Interviewer: The target is a BsuBI/PstI restriction endonuclease domain-containing protein from Acetobacter: MPDAESNAATYLTLDGKVFIAPQFAIAYDKELKNGGSCPDFVALDLPKKEIIIVEVSEASSITSLIKKITERKNRWYIPAIEILQKNKIIDESWHPPRFLGIIREEILVKTRNKFQDDADVAFISVEDTAFPWKYWNQRMEKGIANKENQETIFNQ

The starting antibody Fv, numbered sequentially along each chain, is: VH: DVQLVESGGGLVQPGGSRKLSCSASGFTYNRSEMHWVRQAPEKGLEWVAYISASGDEKYYADTVKGRFTISRDDPKNTLFLQMTSLRSEDTAMYYCVREKLAPYGLVVFFWGQGTTLTVSS VL: DIVMTQATSSVPVTPGESVSISCRSSKSFSSLPLLFFLYWFLQRPGQSPQLLIYRISIRYSGVPDRFSGSGSGTAFTLTISRLEAEDVGVYYCMQAYRFPLTFGAGTKLELK

Modelled complex:
């Protein structure tokens, strides 16, 4: 079976309209007090003008990931916006970033509950990304999973 | 409902010490970035201190650096500001302020009721 | 530090009129991060501040549509149409893009 990051990349790019930057290294900026991170992907959904920070994890515990997601503004969002704007990749027409966690099914419900009040945070099953027939129609129709459709994207 | 209730203010002599508390309810406190903001009598708002959700990152205004320490006790849903070497210019209403991420990575701020610290001889 | 300037300290007002409050930031830089982290608060007499506007122009939940925000670059405006007596108080702009967080000095609206 392909590794989890390869399956995630297939899911993210399935519609031919999303560009991804894998292993998006963000140096810590001591003056701005942000960054020092490397999300597994930054995904740019061009038609929707969305910036999606993506983490892929096969761990059975998400304690470290929960801490990183809680700090997502300074860890990921602000520095990603600055890099992308500095390189003229995004402009004022783009939406603020959001987060997608691609995690093990066994911790999915528990993790979603911890972030149920965070409208910019969604989670999908890493195992289900290995099976394109589970998500093909919804992924093509609805785009990359978000808070509103995270629970329905994998059933045809 | 989100509620933030500050306590621990009152009268303190210059050079003295005081610990302010902020009790939080109605939200997941252990995942919130928190601030102290103060307002001197008949003056504007001044940011004082920040603590990250994990507690690992703390930042202070230059006017209080080295004298004030922000901390949190997540099991008790409580934020603290430990103040030492107090000066008359530290006299203010102190507000506990919570950050919460809103849609698309935006943030909103919720303010407590405030507690008054008076530094006077 | 990013300095937030509200040049007008006080504005006498009459209910029903439209009022604009200005705020300017000291840094000339890419507007995109500041666009996400520019705020307006209202502090009514005897109360703690409350959020009115975030991201320059988005009204917080429960804020009446007579409040609107606008701006770009380094210049930002809060506009109150058809002002009501309950709208008196001190209005502060704030940036939360970079530490230290900084507020404007405030603009007080008070009845004539």

Designer: All structures and outcomes here are computed predictions, not assay measurements.

Interviewer: What does the first trial, VH Y59N in CDR-H2, do?

Designer: Predicted binding is unchanged, so the starting design remains the template. Asparagine rests against target Lys33 as tyrosine does, suggesting that the ring is dispensable.

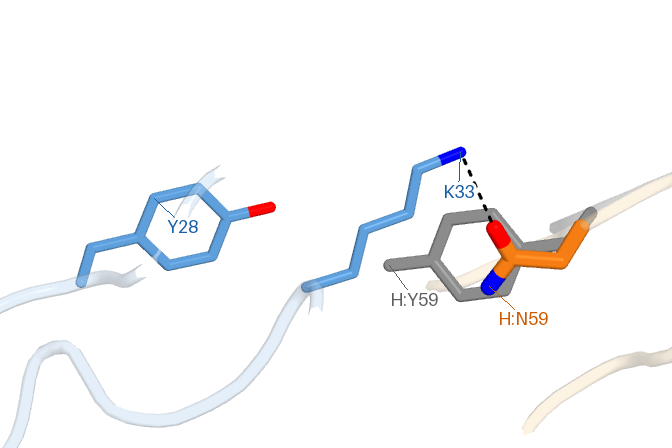
VH Y59N beside target Tyr28 and Lys33, with the old side chain gray, the new one orange and target residues blue. Only one of the repeated predictions is pictured each time, with dashes for its possible hydrogen bonds; only those that persist from model to model count as bonds in the text.

Interviewer: And VH L101G, in CDR-H3?

Designer: It ranks about the same and is not kept. Leucine lies against target Arg72, while glycine only grazes target Asp118. VH Arg31 picks up target Lys114. Leucine apparently contributes little here.

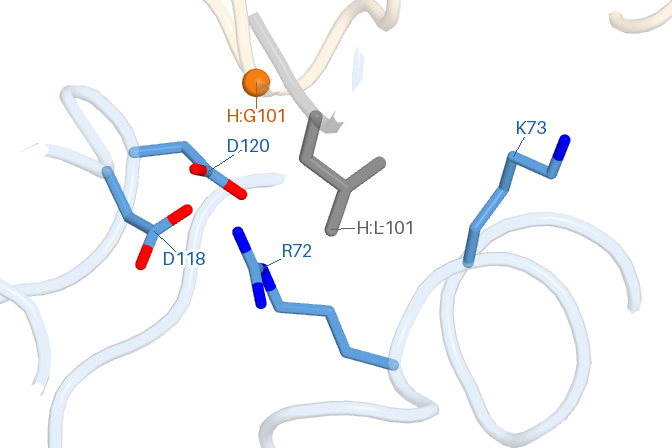
VH L101G with target Arg72, Lys73, Asp118 and Asp120.

Interviewer: What about VH L101F at the same position?

Designer: It is far more likely to bind, by the model, and becomes the template. Phenylalanine keeps target Arg72 and also reaches Lys73, Tyr77 and Asp120. Its broad ring probably fills a space, lined by an aromatic and long side-chain stems, that neither leucine nor glycine can fill. Elsewhere, VL Arg55 gains a hydrogen bond to the target's Glu92 backbone, while VL Ser30 loses its bond to target Gln85.

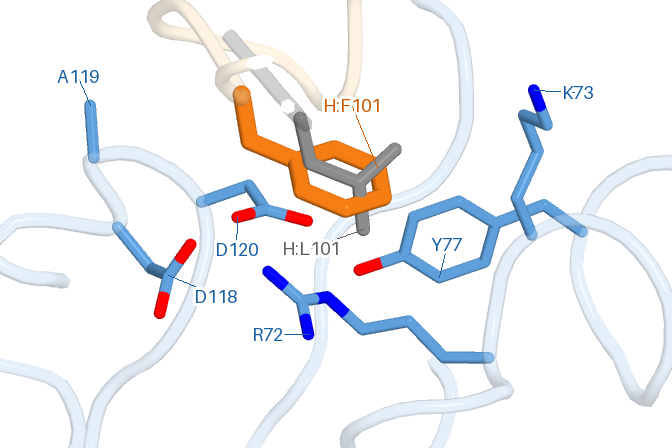
VH L101F with target Arg72, Lys73, Tyr77, Asp118, Ala119 and Asp120.

Interviewer: How does VL S30Y, in CDR-L1, fare?

Designer: It ranks far worse and is dropped. Serine has no consistent contact in this template, and tyrosine leans on target Gln85. VL Leu34 and VL Leu35 now meet target Ile81, but VH Phe101 loses target Tyr77 and Asp120. The added bulk may disturb how CDR-H3 sits.

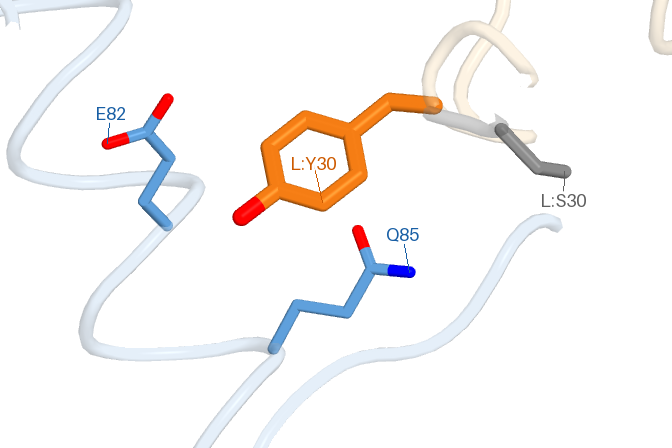
VL S30Y near target Glu82 and Gln85, with the old binder laid onto the new pose.

Interviewer: What happens with VH A53W, in CDR-H2?

Designer: The ranking holds level, and the template stays. Alanine touches target Thr70, and tryptophan extends that to Lys67 and Glu71. However, VH Ser54 loses its hydrogen bond to target Glu71, and VH Asp56 its salt bridge to target Lys67. The gains and losses seem to cancel.

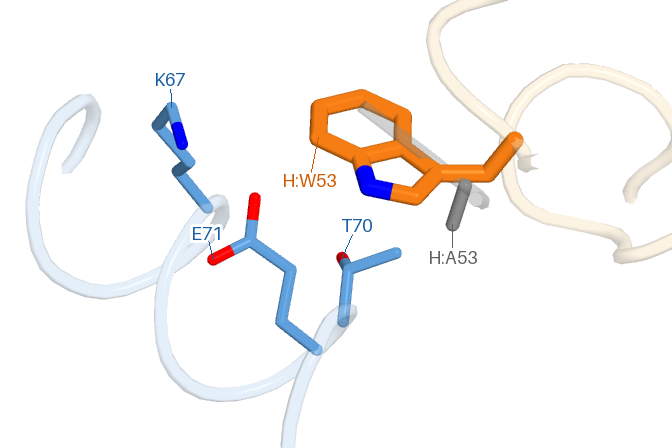
VH A53W with target Lys67, Thr70 and Glu71.

Interviewer: And VH G105Y, in CDR-H3?

Designer: Predicted binding is reduced, so glycine stays. It just skims target Tyr77, Pro96, Pro97 and Asp120. Tyrosine presses against that tyrosine and both prolines, but the binder shifts and VH Phe101 loses target Asp120. There may be too little room for a ring.

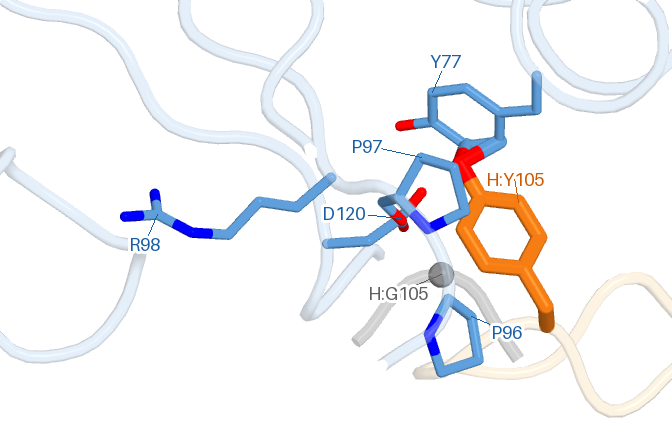
VH G105Y with target Tyr77, Pro96, Pro97, Arg98 and Asp120.

Interviewer: What does VL R98K do in CDR-L3?

Designer: It ranks better and joins the template. Arginine only brushes target Glu82, and lysine makes no lasting contact. Both are positively charged, and the contacts do not explain the gain.

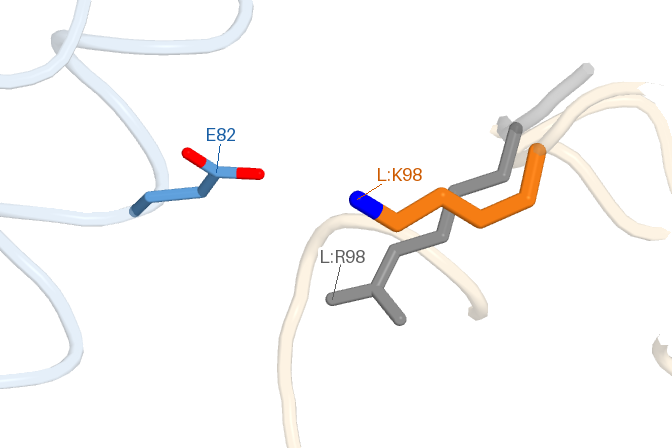
VL R98K near target Glu82.

Interviewer: How about VL S31Y, in CDR-L1?

Designer: By the model, it is much less likely to bind, and is discarded. Serine hardly meets target Gln85, whereas tyrosine hydrogen-bonds to it through the backbone. Meanwhile, VL Ser30 and VL Leu32 lose their own backbone bonds to that glutamine. The loop may be rearranging, at a cost that a new salt bridge from VL Lys98 to target Glu31 does not repay.

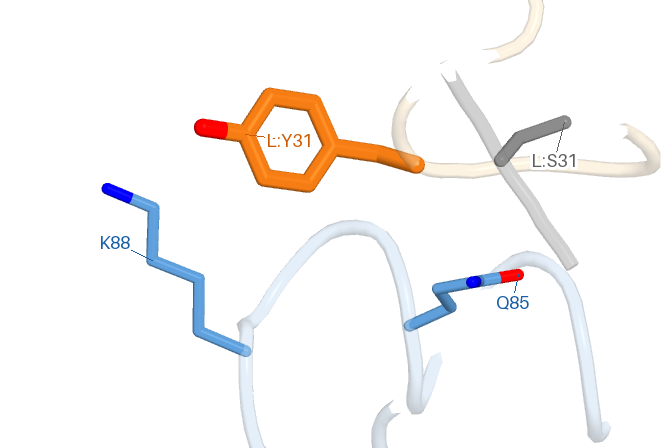
VL S31Y with target Gln85 and Lys88.

Interviewer: And VH R31N, in CDR-H1?

Designer: Predicted binding is improved, and the edit is carried forward. In the template, arginine lies against target Thr70. Asparagine instead hydrogen-bonds to target Asp118 and the Lys114 backbone, and nestles against Phe115. VH Thr28 also engages target Asp117, though VH Ser54 loses its bond to target Glu71. A short amide, able to donate and accept hydrogen bonds, may let this loop settle closer.

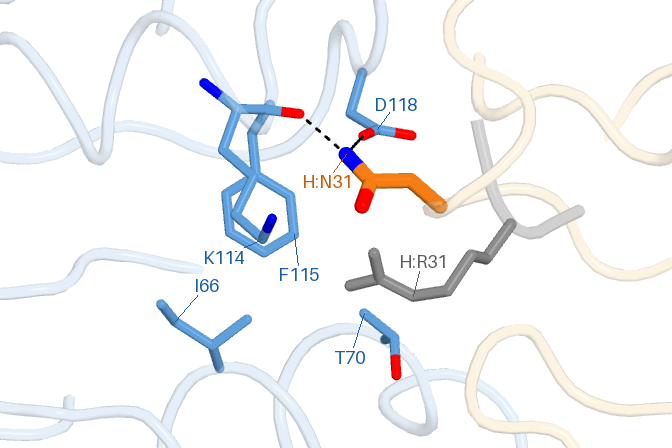
VH R31N with target Ile66, Thr70, Lys114, Phe115 and Asp118.

Interviewer: What comes of VH L106D, in CDR-H3?

Designer: It ranks on a par with the template and is not adopted. Leucine and aspartate both sit against target Pro96, while other contacts reshuffle. Tolerating a charge suggests that the position is partly exposed.

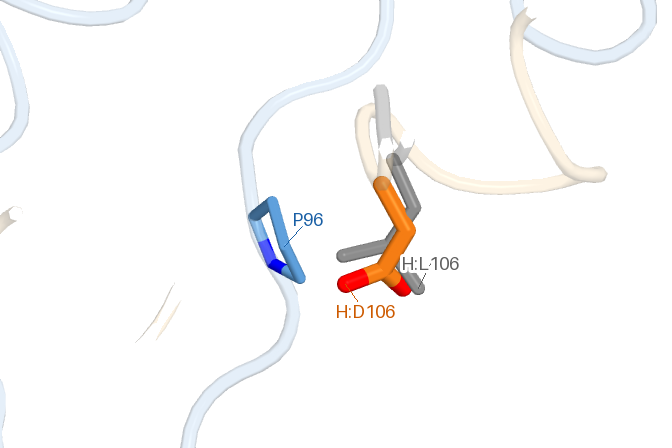
VH L106D with target Pro96.

Interviewer: What does VL S30Y do on the current template?

Designer: It ranks worse, so serine stays. Here serine hydrogen-bonds to target Gln85, which tyrosine scarcely reaches. That loss may contribute, but the earlier trial had no such bond to lose, so bulk is the likelier shared cause.

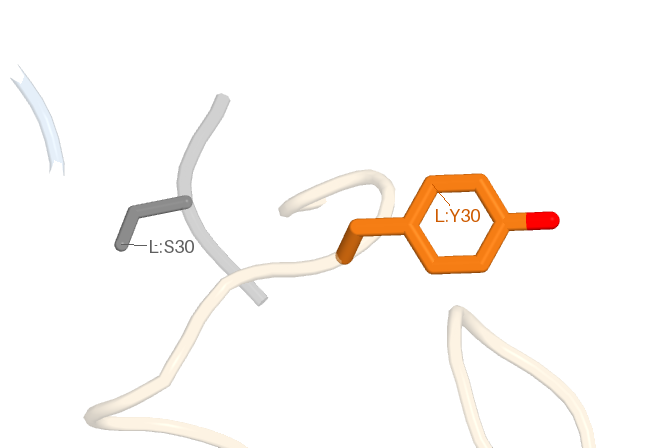
VL S30Y, with the old binder laid onto the new pose and no target residue close enough to draw.

Interviewer: And VL F36Y, in CDR-L1?

Designer: Predicted binding is sharply reduced, and the edit is rejected. Phenylalanine lies against target Ile81 and Pro96. Tyrosine instead touches and hydrogen-bonds to target Lys73, the binder moves, and VH Thr28 loses target Asp117. The added hydroxyl probably suits that nonpolar patch poorly.

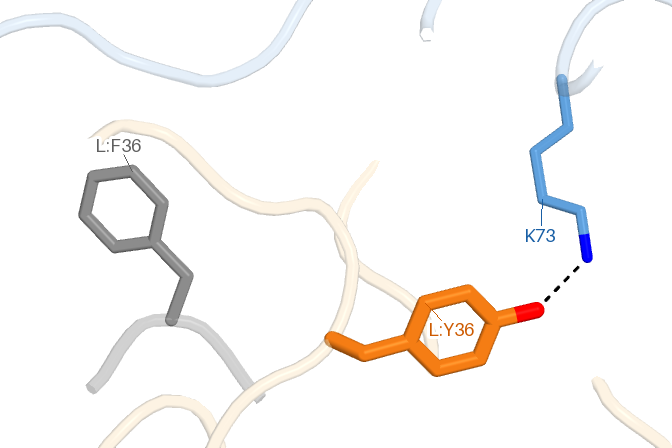
VL F36Y with target Lys73, the old binder laid onto the new pose.

Interviewer: How does VH Y104K, in CDR-H3, compare?

Designer: Predicted binding is essentially unchanged, and the template stands. Tyrosine hydrogen-bonds to target Glu50 and contacts His95 and Arg98, while lysine only skims target Pro96. The backbone bond between VH Gly105 and target Pro97 also goes. Either these contacts matter little, or new ones compensate, such as VH Leu106 against target Tyr77.

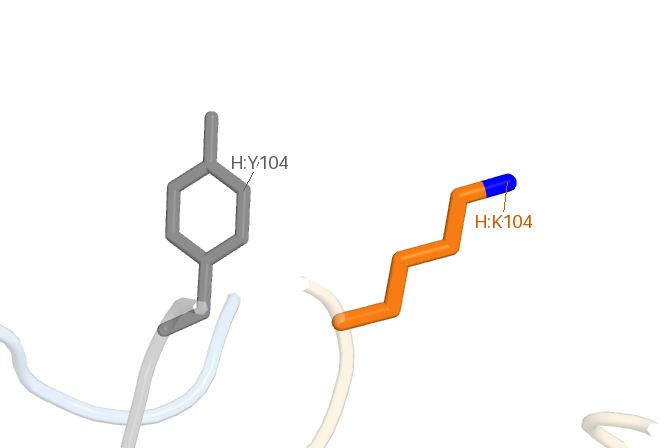
VH Y104K, with the old binder laid onto the new pose and no target residue close enough to draw.

Interviewer: What about VL I56A, in CDR-L2?

Designer: It ranks far worse, so isoleucine stays. Neither residue has a stable target contact, yet VL Leu32 loses its backbone bond to target Gln85, and CDR-H2 contacts change. Isoleucine may support the neighbouring loops, though no direct contact explains the drop.

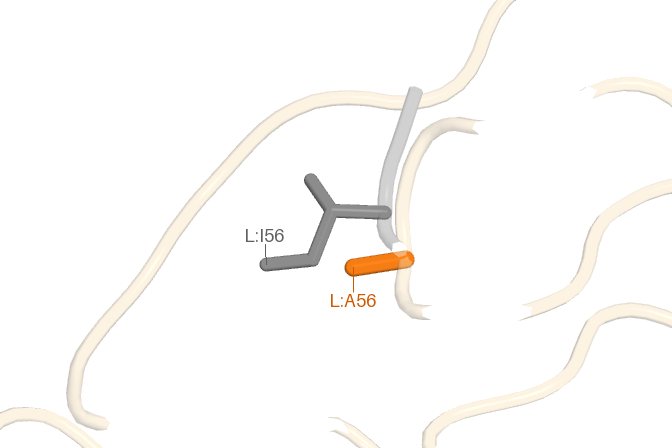
VL I56A, with no target residue close enough to draw.

Interviewer: Which design is best overall?

Designer: The one carrying VH L101F, VL R98K and VH R31N. It ranks far better than the start, and its predicted interface is confident: VH: DVQLVESGGGLVQPGGSRKLSCSASGFTYNNSEMHWVRQAPEKGLEWVAYISASGDEKYYADTVKGRFTISRDDPKNTLFLQMTSLRSEDTAMYYCVREKFAPYGLVVFFWGQGTTLTVSS VL: DIVMTQATSSVPVTPGESVSISCRSSKSFSSLPLLFFLYWFLQRPGQSPQLLIYRISIRYSGVPDRFSGSGSGTAFTLTISRLEAEDVGVYYCMQAYKFPLTFGAGTKLELK

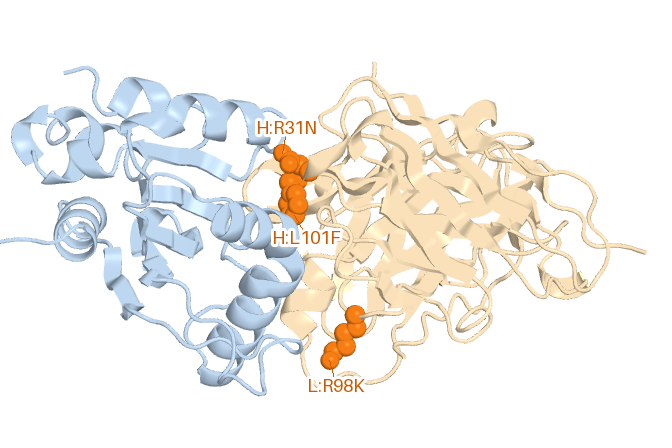
The final complex, with the target pale blue, the binder pale orange and side chains that differ from the start as orange spheres.

Interviewer: What does this target want from a binder?

Designer: The predictions favor an aromatic ring at VH 101, against target Arg72, Lys73 and Tyr77, and a short hydrogen-bonding side chain at VH 31, facing the target's Lys114 to Asp118 stretch. They favor nonpolar phenylalanine at VL 36, over target Ile81 and Pro96. They also prefer lysine to arginine at VL 98 and isoleucine to alanine at VL 56, for less clear reasons.

The modelled interface further relies on positions no trial edits. Acidic VH Asp56 and VH Glu99 pair with target Lys67 and Lys73, while VL Leu32, VL Phe37 and VL Tyr97 cover the target helix bearing Ile78 and Ile81.

VH 53, 59, 104 and 106 tolerate the edits tried. The predictions favor keeping VL 30, VL 31 and VH 105 small, so avoid tyrosine there, and avoid the extra hydroxyl at VL 36. In each case, a new local contact can come at the expense of the fit elsewhere.